Editing a minibinder against a corrinoid adenosyltransferase

The starting design is a helical minibinder of 67 residues, and the prediction cannot place it on its target with any confidence. That target is a corrinoid adenosyltransferase from the PVC group of bacteria, possibly just one domain of it. All structures and outcomes here are computed, and no experiment backs them.

Target sequence: MRSGKMRVATGKGDDGKTRFGGREYFKDDLLIEALGQLDELVSALGMVYLYEPHWDMRAEIREIQDRLLMCARWLCATACGDETDSGELTAFLEELTRKCERLEQELHLEPRQVLPGENMSSTYLDHARVVARRCERRLVSLKRDGEVDPDVVLKVANRLSDYLWLLARRADLQVH

Starting binder: SLTLEEEEDKLLEAAKKAVEEGDKEAFWKAFRKGVKELRENGTEEEGQKYSDQFIALYAELRQKLAQ

Backbone model:
């Protein structure tokens, strides 16, 4: 570590350090990357929203976006050492799990690789799915680093990717 | 029916109160309840109208919370 150094040379680190309780090292980059991936996922769901024809599913996509923003805020607060309550995150995870189970029963699909591109709605759902998978990988990296445990958020990202896959398959089965 | 319409009006009032108070949990709780009721008992048009009203209120909630 350089003394006068990286801390001065990283005046941008002052903004990040303020957000992270003054700790200075590349671990802040892992948190920022994970938060960026959550933001990208919210953005990808915006395209899902725009191409979703059914009012109730459009409404659900908006709620998912909002609850992902809640996940990001929770992660920031936890990284700063604030007292955090994961009850709402756990409720979100449980709801996604129930929705996955219900769709699996309704669709009776084989767990096979599907080639995206059959219709606009399913294509954007598949894209959001792989964004969620990338988000999950970044959260795994953050967890392995050891400074912040994203555990519930990691589970949400994983479960959401399953749900998005199922939604994409349902969209492929509907008359387009 | 009048009963369904009265339920929707009450949920919209709860949502507006939640916006005024900045209470996201109360807002989404009201929204989810209405979605369930209209999916089971409403028409497509009624569902779309309800969804549009709540999405507009959500924009207000976000603005409130940013302050």
């Amino acid at each position: 570590m350089r003394s006068g150094k990286m801390r001065v040379a990283t005046g941008k680190g002052d903004d990040g350090k303020t957000r992270f309780g003054g700790r200075e090292y590349f671990k802040d980059d892992l948190l920022i990357e994970a938060l960026g991936q959550l933001d990208e996922l919210v953005s990808a769901l915006g395209m899902v929203y725009l191409y979703e024809p059914h009012w109730d599913m459009r409404a659900e996509i908006r709620e998912i976006q909002d609850r992902l923003l809640m996940c990001a805020r929770w992660l920031c607060a936890t990284a700063c050492g604030d007292e955090t309550d994961s009850g709402e995150l756990t409720a979100f995870l449980e709801e996604l799990t129930r929705k996955c189970e219900r769709l699996e029963q309704e669709l009776h699909l084989e767990p096979r690789q599907v080639l995206p591109g059959e219709n606009m709605s399913s294509t954007y759902l598949d894209h959001a799915r792989v964004v969620a998978r990338r988000c999950e990988r970044r959260l795994v990296s953050l967890k392995r680093d050891g400074e912040v445990d994203p555990d519930v958020v990691l589970k949400v990202a994983n479960r959401l990717s399953d749900y998005l896959w199922l939604l994409a398959r349902r969209a492929d089965l509907q008359v387009h | 029916s009048l009963t369904l319409e009265e339920e929707e009006d009450k949920l919209l009032e709860a949502a507006k109160k939640a916006v005024e108070e900045g209470d996201k949990e109360a807002f989404w709780k009201a929204f989810r309840k209405g979605v369930k009721e209209l999916r089971e008992n409403g028409t497509e048009e009624e569902g779309q109208k309800y969804s549009d009203q709540f999405i507009a209120l959500y924009a207000e909630l976000r603005q409130k919370l940013a302050q």

Each trial edits the binder and compares the result with the incumbent, the best design so far.

Trial 1. Lys24 to Ser outperforms the starting design in silico and becomes the incumbent. The binder now has a credible placement, with Ser24, on its second helix, hydrogen bonding to the target's Arg67. A long, positive lysine may have been unwelcome beside that arginine, whereas a small hydroxyl can accept a hydrogen bond from it.

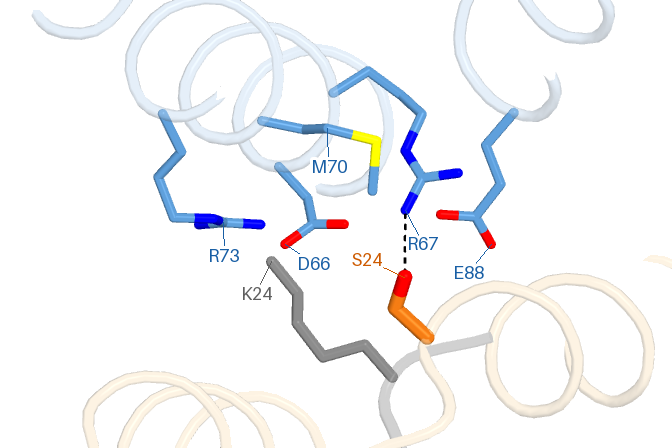
Lys24 to Ser near target Asp66, Arg67 and Glu88, with the old side chain gray, the new one orange and the target's residues blue. Throughout, dashed lines are the polar contacts of just the one model drawn; the description keeps to bonds found in a majority of the models.

Trial 2. Ser24 to Arg with Arg39 to Tyr underperforms by a wide margin in silico, and the binder's placement becomes uncertain again. The pair restores a positive charge at 24 and removes Arg39's salt bridge to target Asp56, at the other end of helix 2. Either change could be responsible.

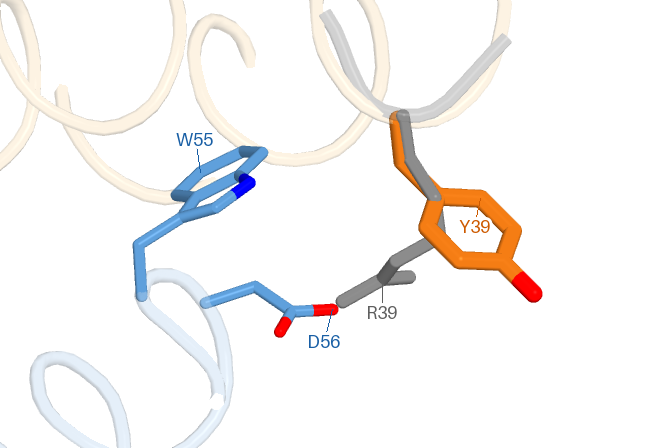
Arg39 to Tyr, laid onto the earlier design's pose, beside target Trp55 and Asp56.

Trial 3. Glu44 to Asp and Ile55 to Asp together outperform the incumbent in silico, and both are kept. On helix 3, position 44 only grazes target Trp55, before and after. Binder Asp55 hydrogen bonds to target Tyr49, where isoleucine simply rested against it. That polar pairing may help, as may the easing of a repulsion between binder Asp23 and target Glu88, although binder Ser51 loses its hold on target Trp55.

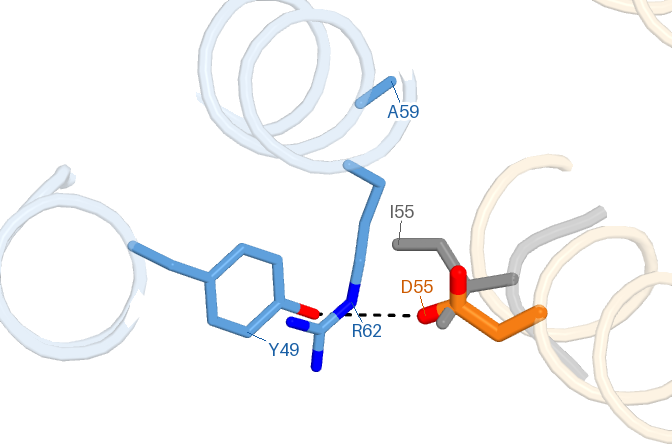
Ile55 to Asp among target Tyr49, Ala59 and Arg62.

Trial 4. Trp28 to Phe, on its own, underperforms in silico. Both rings lie against target Arg62, Glu63 and Asp66 from the middle of helix 2, but only tryptophan has a ring NH to donate to Asp66. Losing that hydrogen bond is the likely cost in this design.

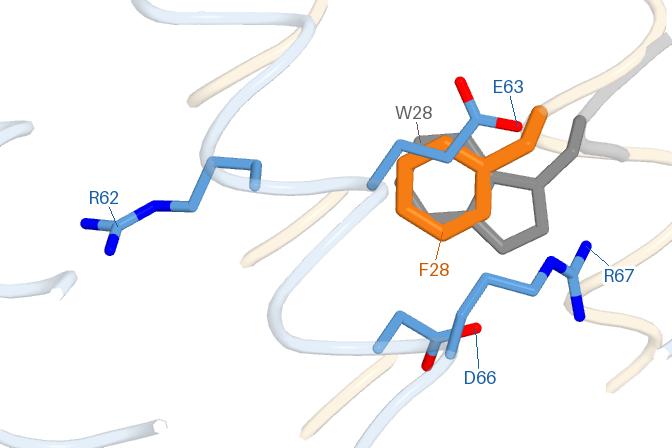
Trp28 to Phe against target Arg62, Glu63 and Asp66.

Trial 5. With Val35 to Phe and Gln48 to Tyr, the design underperforms heavily in silico and has no reliable placement. The original residues both touch target Trp55, one from helix 2 and one from helix 3. Adding large rings from both sides may crowd it.

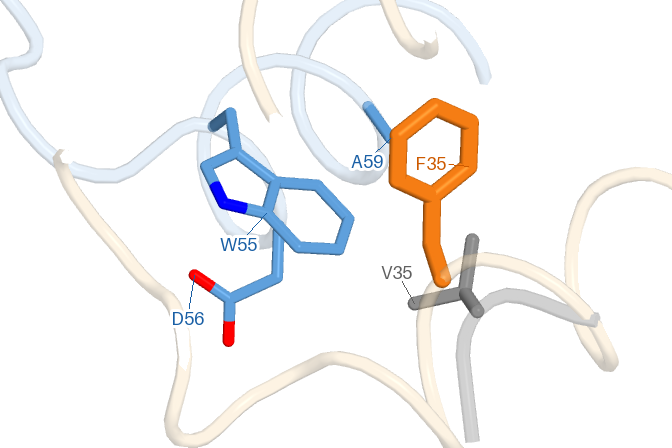
Val35 to Phe near target Trp55, Asp56 and Ala59.

Trial 6. Arg39 to His plus Asp44 to Arg underperforms in silico. His39 hydrogen bonds to target Asp56, but the salt bridge is gone, as expected of a shorter, mostly neutral side chain. Arg44 reaches the backbone of target Pro53, and binder Ser24 and Ser51 add contacts, yet these gains apparently do not compensate.

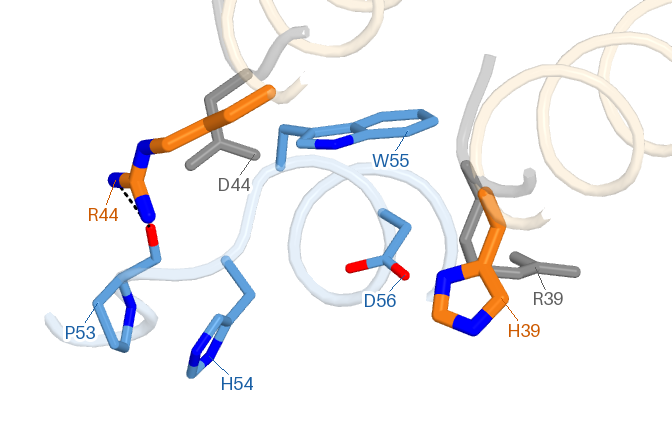
Arg39 to His and Asp44 to Arg beside target Pro53, Trp55 and Asp56.

Trial 7. The incumbent also stands against Val35 to Ala with Tyr58 to Leu, which underperforms in silico. Ala35 still meets target Trp55. On helix 3, Leu58 gives up the tyrosine's hydrogen bond to target Asp66 and leans on target Arg62 instead. Binder Asp55 also loses its bond to target Tyr49, and the binder's own Arg62 nears the target's Arg62, so several changes could contribute.

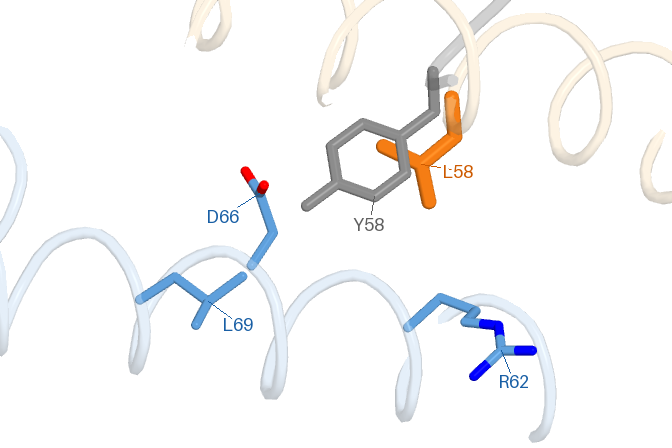
Tyr58 to Leu near target Arg62, Asp66 and Leu69.

Trial 8. Glu25 to Gln and Val35 to Tyr yield a variant that underperforms in silico. On helix 2, Gln25 avoids the glutamate's repulsion with target Glu88 but forfeits its salt bridge to target Arg67. Tyr35 spreads from target Trp55 onto Asp56 and Ala59, while binder Arg32 and Arg39 pack less closely. The ring may gain contact at its neighbours' expense.

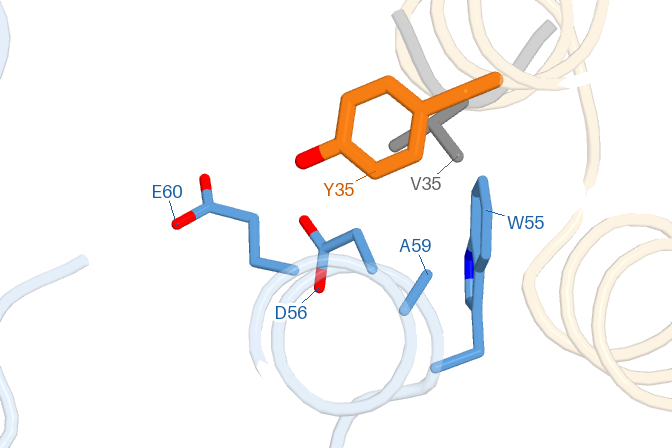
Val35 to Tyr beside target Trp55, Asp56 and Ala59.

Trial 9. Glu25 to Asp, paired with Arg39 to Tyr, underperforms in silico. Asp25 forms a backbone hydrogen bond with target Glu88, but still faces it with a like charge and no longer bridges to target Arg67. Tyr39 touches target Asp56 without offering an opposite charge. The lost salt bridges are plausible causes, along with renewed repulsion between binder Asp23 and target Glu88.

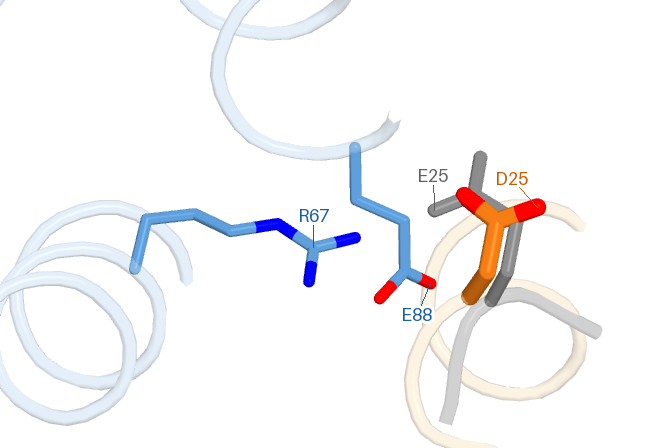
Glu25 to Asp near target Arg67 and Glu88.

Trial 10. Arg39 to Leu, Gly47 to Asn, Asp55 to Arg and Tyr58 to His together underperform severely in silico, leaving no trustworthy placement. They replace the side chains that bond to target Asp56, Tyr49 and Asp66, and add bulk where glycine skims target Trp55. No single edit can be blamed.

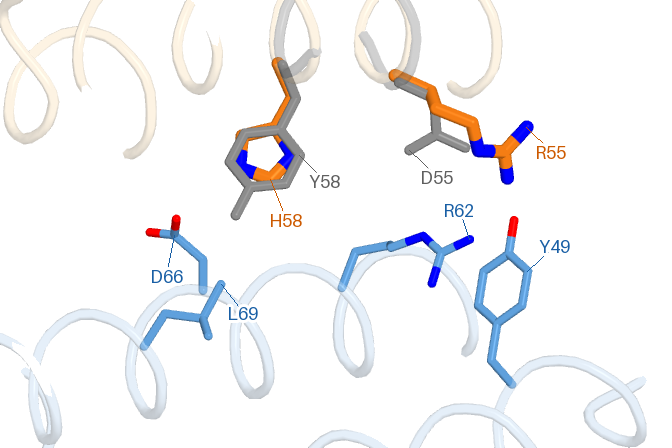
Asp55 to Arg and Tyr58 to His, laid onto the earlier design's pose, near target Tyr49, Arg62 and Asp66.

Trial 11. Phe31 to Leu with Gly47 to Leu greatly underperforms in silico, and the prediction again cannot settle the binder. In the incumbent, Phe31 on helix 2 covers target Ala59, and Gly47 on helix 3 lies just within reach of target Trp55. A branched leucine may fit poorly at 31, or there may be no room for one at 47.

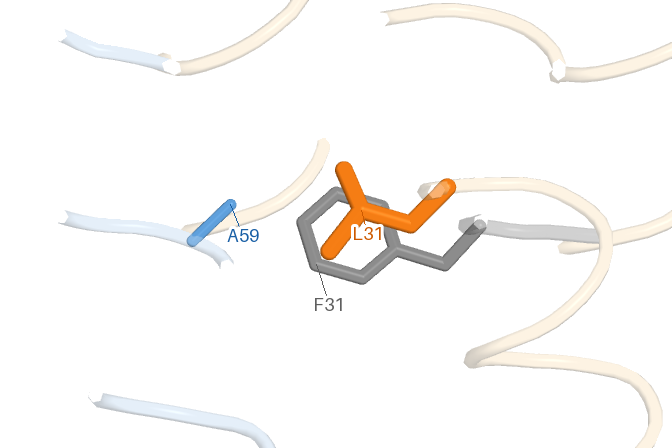
Phe31 to Leu beside target Ala59.

Trial 12. Leu2 to Met, Phe31 to Met, Gln48 to Glu and Ser51 to Thr outperform the incumbent in silico, and all are carried forward. Glu48 stays against target Trp55 and adds a salt bridge to target Arg58, while binder Asp44 gains a hydrogen bond to that tryptophan. Flexible Met31 keeps the contact with target Ala59, Thr51 remains at the fringe, and Met2, in a loop, makes no lasting contact. The new polar pairings are an appealing explanation, but no edit is isolated.

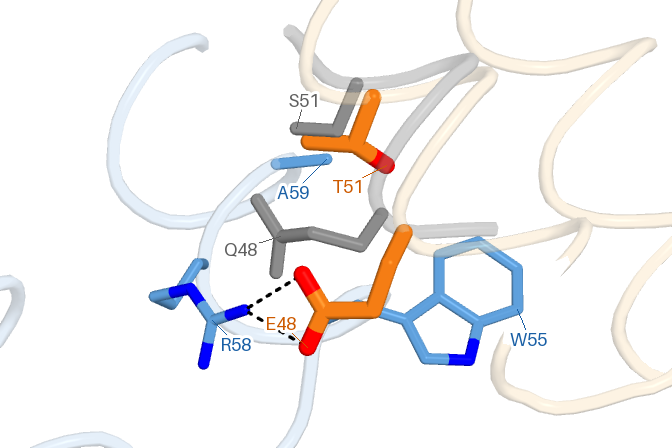
Gln48 to Glu and Ser51 to Thr near target Trp55, Arg58 and Ala59.

Trial 13. Trp28 to Phe combined with Arg32 to Ser underperforms markedly in silico. Phe28 again lacks the bond to target Asp66, and short Ser32 hardly reaches target Glu63, with which arginine formed a salt bridge. Since Phe28 alone cost less in trial 4, that bridge probably matters, despite the arginine's closeness to the like-charged target Arg67.

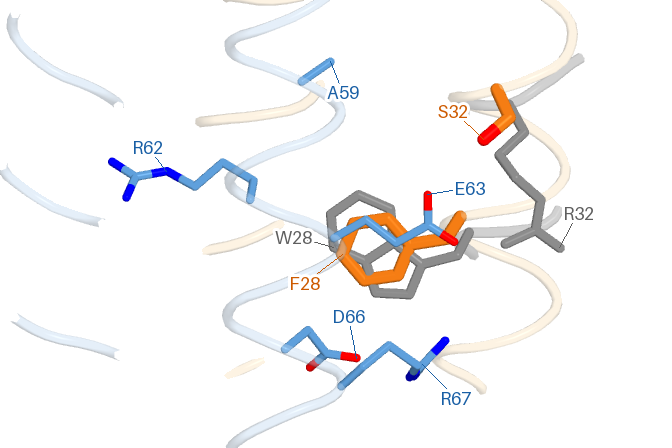
Trp28 to Phe and Arg32 to Ser facing target Arg62, Glu63, Asp66 and Arg67.

Trial 14. Lys16 to Arg and Leu38 to Ile give a new incumbent, outperforming the old one in silico. Position 16, on helix 1, has no persistent target contact with either residue. Ile38, on helix 2, nestles against target Trp55 as leucine did. The contacts do not explain the gain.

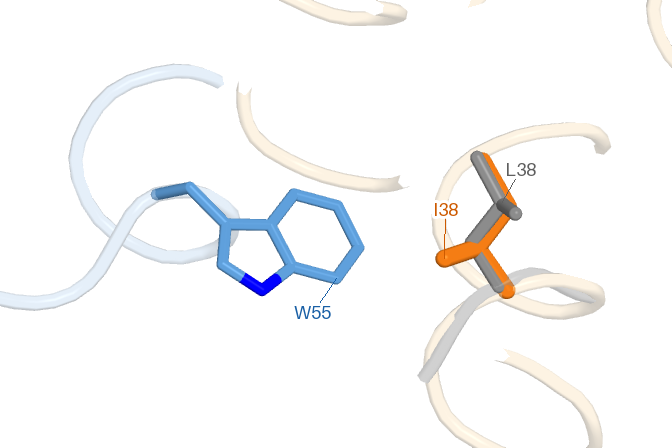
Leu38 to Ile against target Trp55.

Trial 15. Glu25 to Leu alongside Tyr58 to Leu underperforms in silico. In this incumbent Glu25 no longer bridges to target Arg67, and leucine removes its repulsion with target Glu88 while keeping the contact. Leu58 touches target Arg62 and Asp66 but cannot hydrogen bond to the aspartate, which may outweigh that relief.

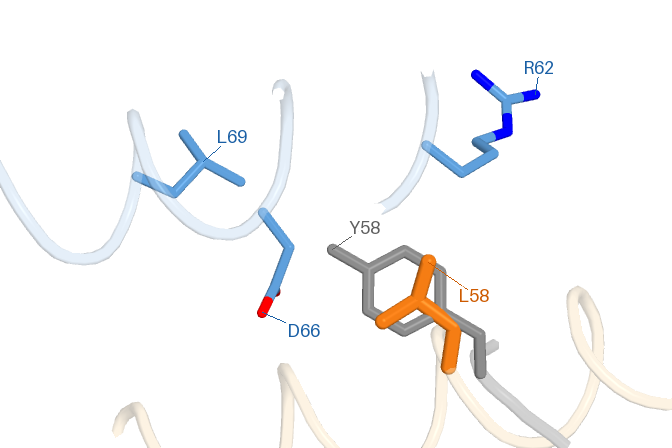
Tyr58 to Leu beside target Arg62, Asp66 and Leu69.

Trial 16. For Ile38 to Thr with Tyr58 to Phe, the result is a design that underperforms in silico. Thr38 still meets target Trp55, though with less hydrophobic surface. Phe58 lies against target Arg62 and Asp66 but lacks the hydroxyl that bonded to Asp66. The hydroxyl looks useful, although every replacement of Tyr58 has come with another edit.

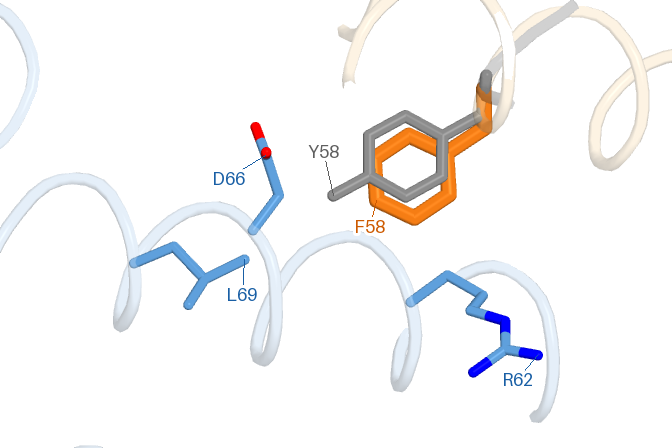
Tyr58 to Phe beside target Arg62, Asp66 and Leu69.

Trial 17. Trp28 to Asn and Asp44 to Tyr underperform drastically in silico, with no dependable placement. Asparagine is probably too small to cover target Arg62, Glu63 and Asp66 as a ring does, and tyrosine replaces the carboxylate that hydrogen bonded to target Trp55. Both losses could count.

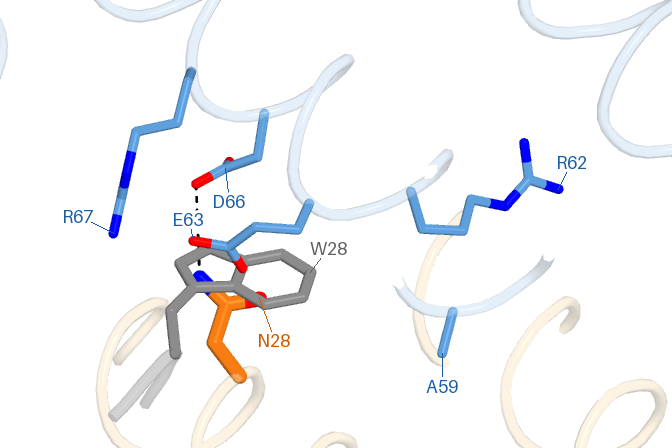
Trp28 to Asn facing target Arg62, Glu63 and Asp66.

Trial 18. Glu25 to Thr with Trp28 to Phe outperforms the incumbent in silico, and both edits stay. Neutral Thr25 hydrogen bonds to target Arg67 and Glu88, replacing a repulsion with favorable pairings. Phe28 keeps the ring contacts while again giving up the bond to target Asp66. Since Phe28 alone hurt an earlier design, threonine probably supplies the gain, though it is never tested separately.

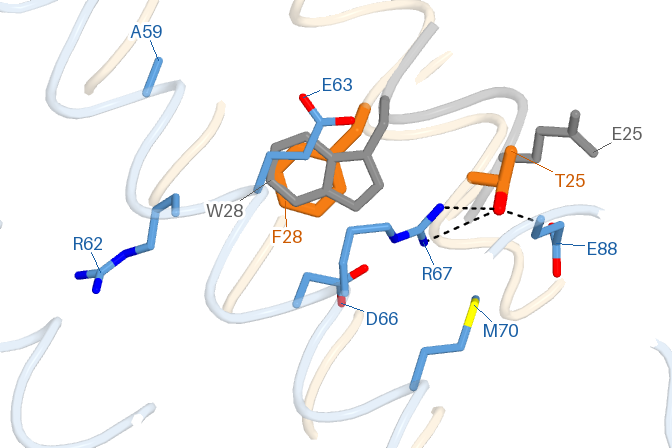
Glu25 to Thr and Trp28 to Phe near target Glu63, Asp66, Arg67 and Glu88.

The design from trial 18 is the best overall. It far outperforms the start in silico, and its interface is predicted with confidence.

Final binder: SMTLEEEEDKLLEAARKAVEEGDSTAFFKAMRKGVKEIRENGTDEEGEKYTDQFDALYAELRQKLAQ

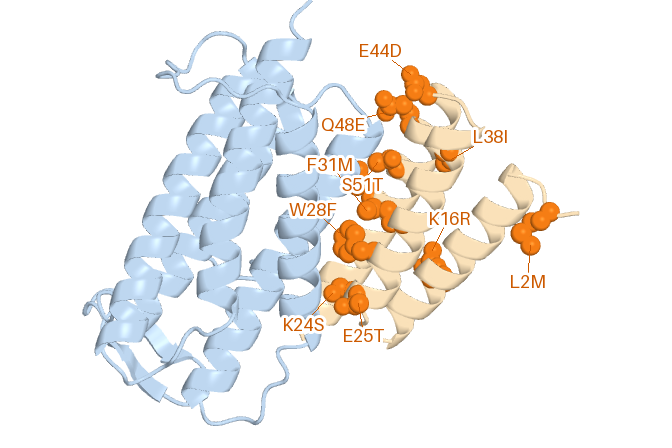
The whole final complex, with the target pale blue, the binder pale orange and side chains that differ from the start as orange spheres.

The predictions favor a binder that lays helices 2 and 3 across a helical, highly charged face of this target. Target Trp55 is best surrounded by moderate hydrophobic side chains, binder Val35 and Ile38, together with binder Asp44 as a hydrogen bond acceptor and Glu48, which also pairs with target Arg58. Nearby, binder Met31 covers target Ala59, and an aromatic ring at binder position 28 spans target Arg62, Glu63 and Asp66.

Around these, the predictions favor matched polar groups. Binder Arg32 and Arg39 answer target Glu63 and Asp56, binder Asp55 pairs with target Tyr49 and Arg62, and binder Tyr58 offers its hydroxyl to target Asp66. Small, neutral hydroxyls at binder positions 24 and 25 suit the mixed charges of target Asp66, Arg67 and Glu88.

They disfavor a long positive side chain at binder position 24. With less certainty, because the edits came in groups, they also argue against giving up either salt-bridging arginine or the hydroxyl at 58, shrinking 28 to a small polar residue, and adding bulk at 35, 47 or 48 around the target's tryptophan.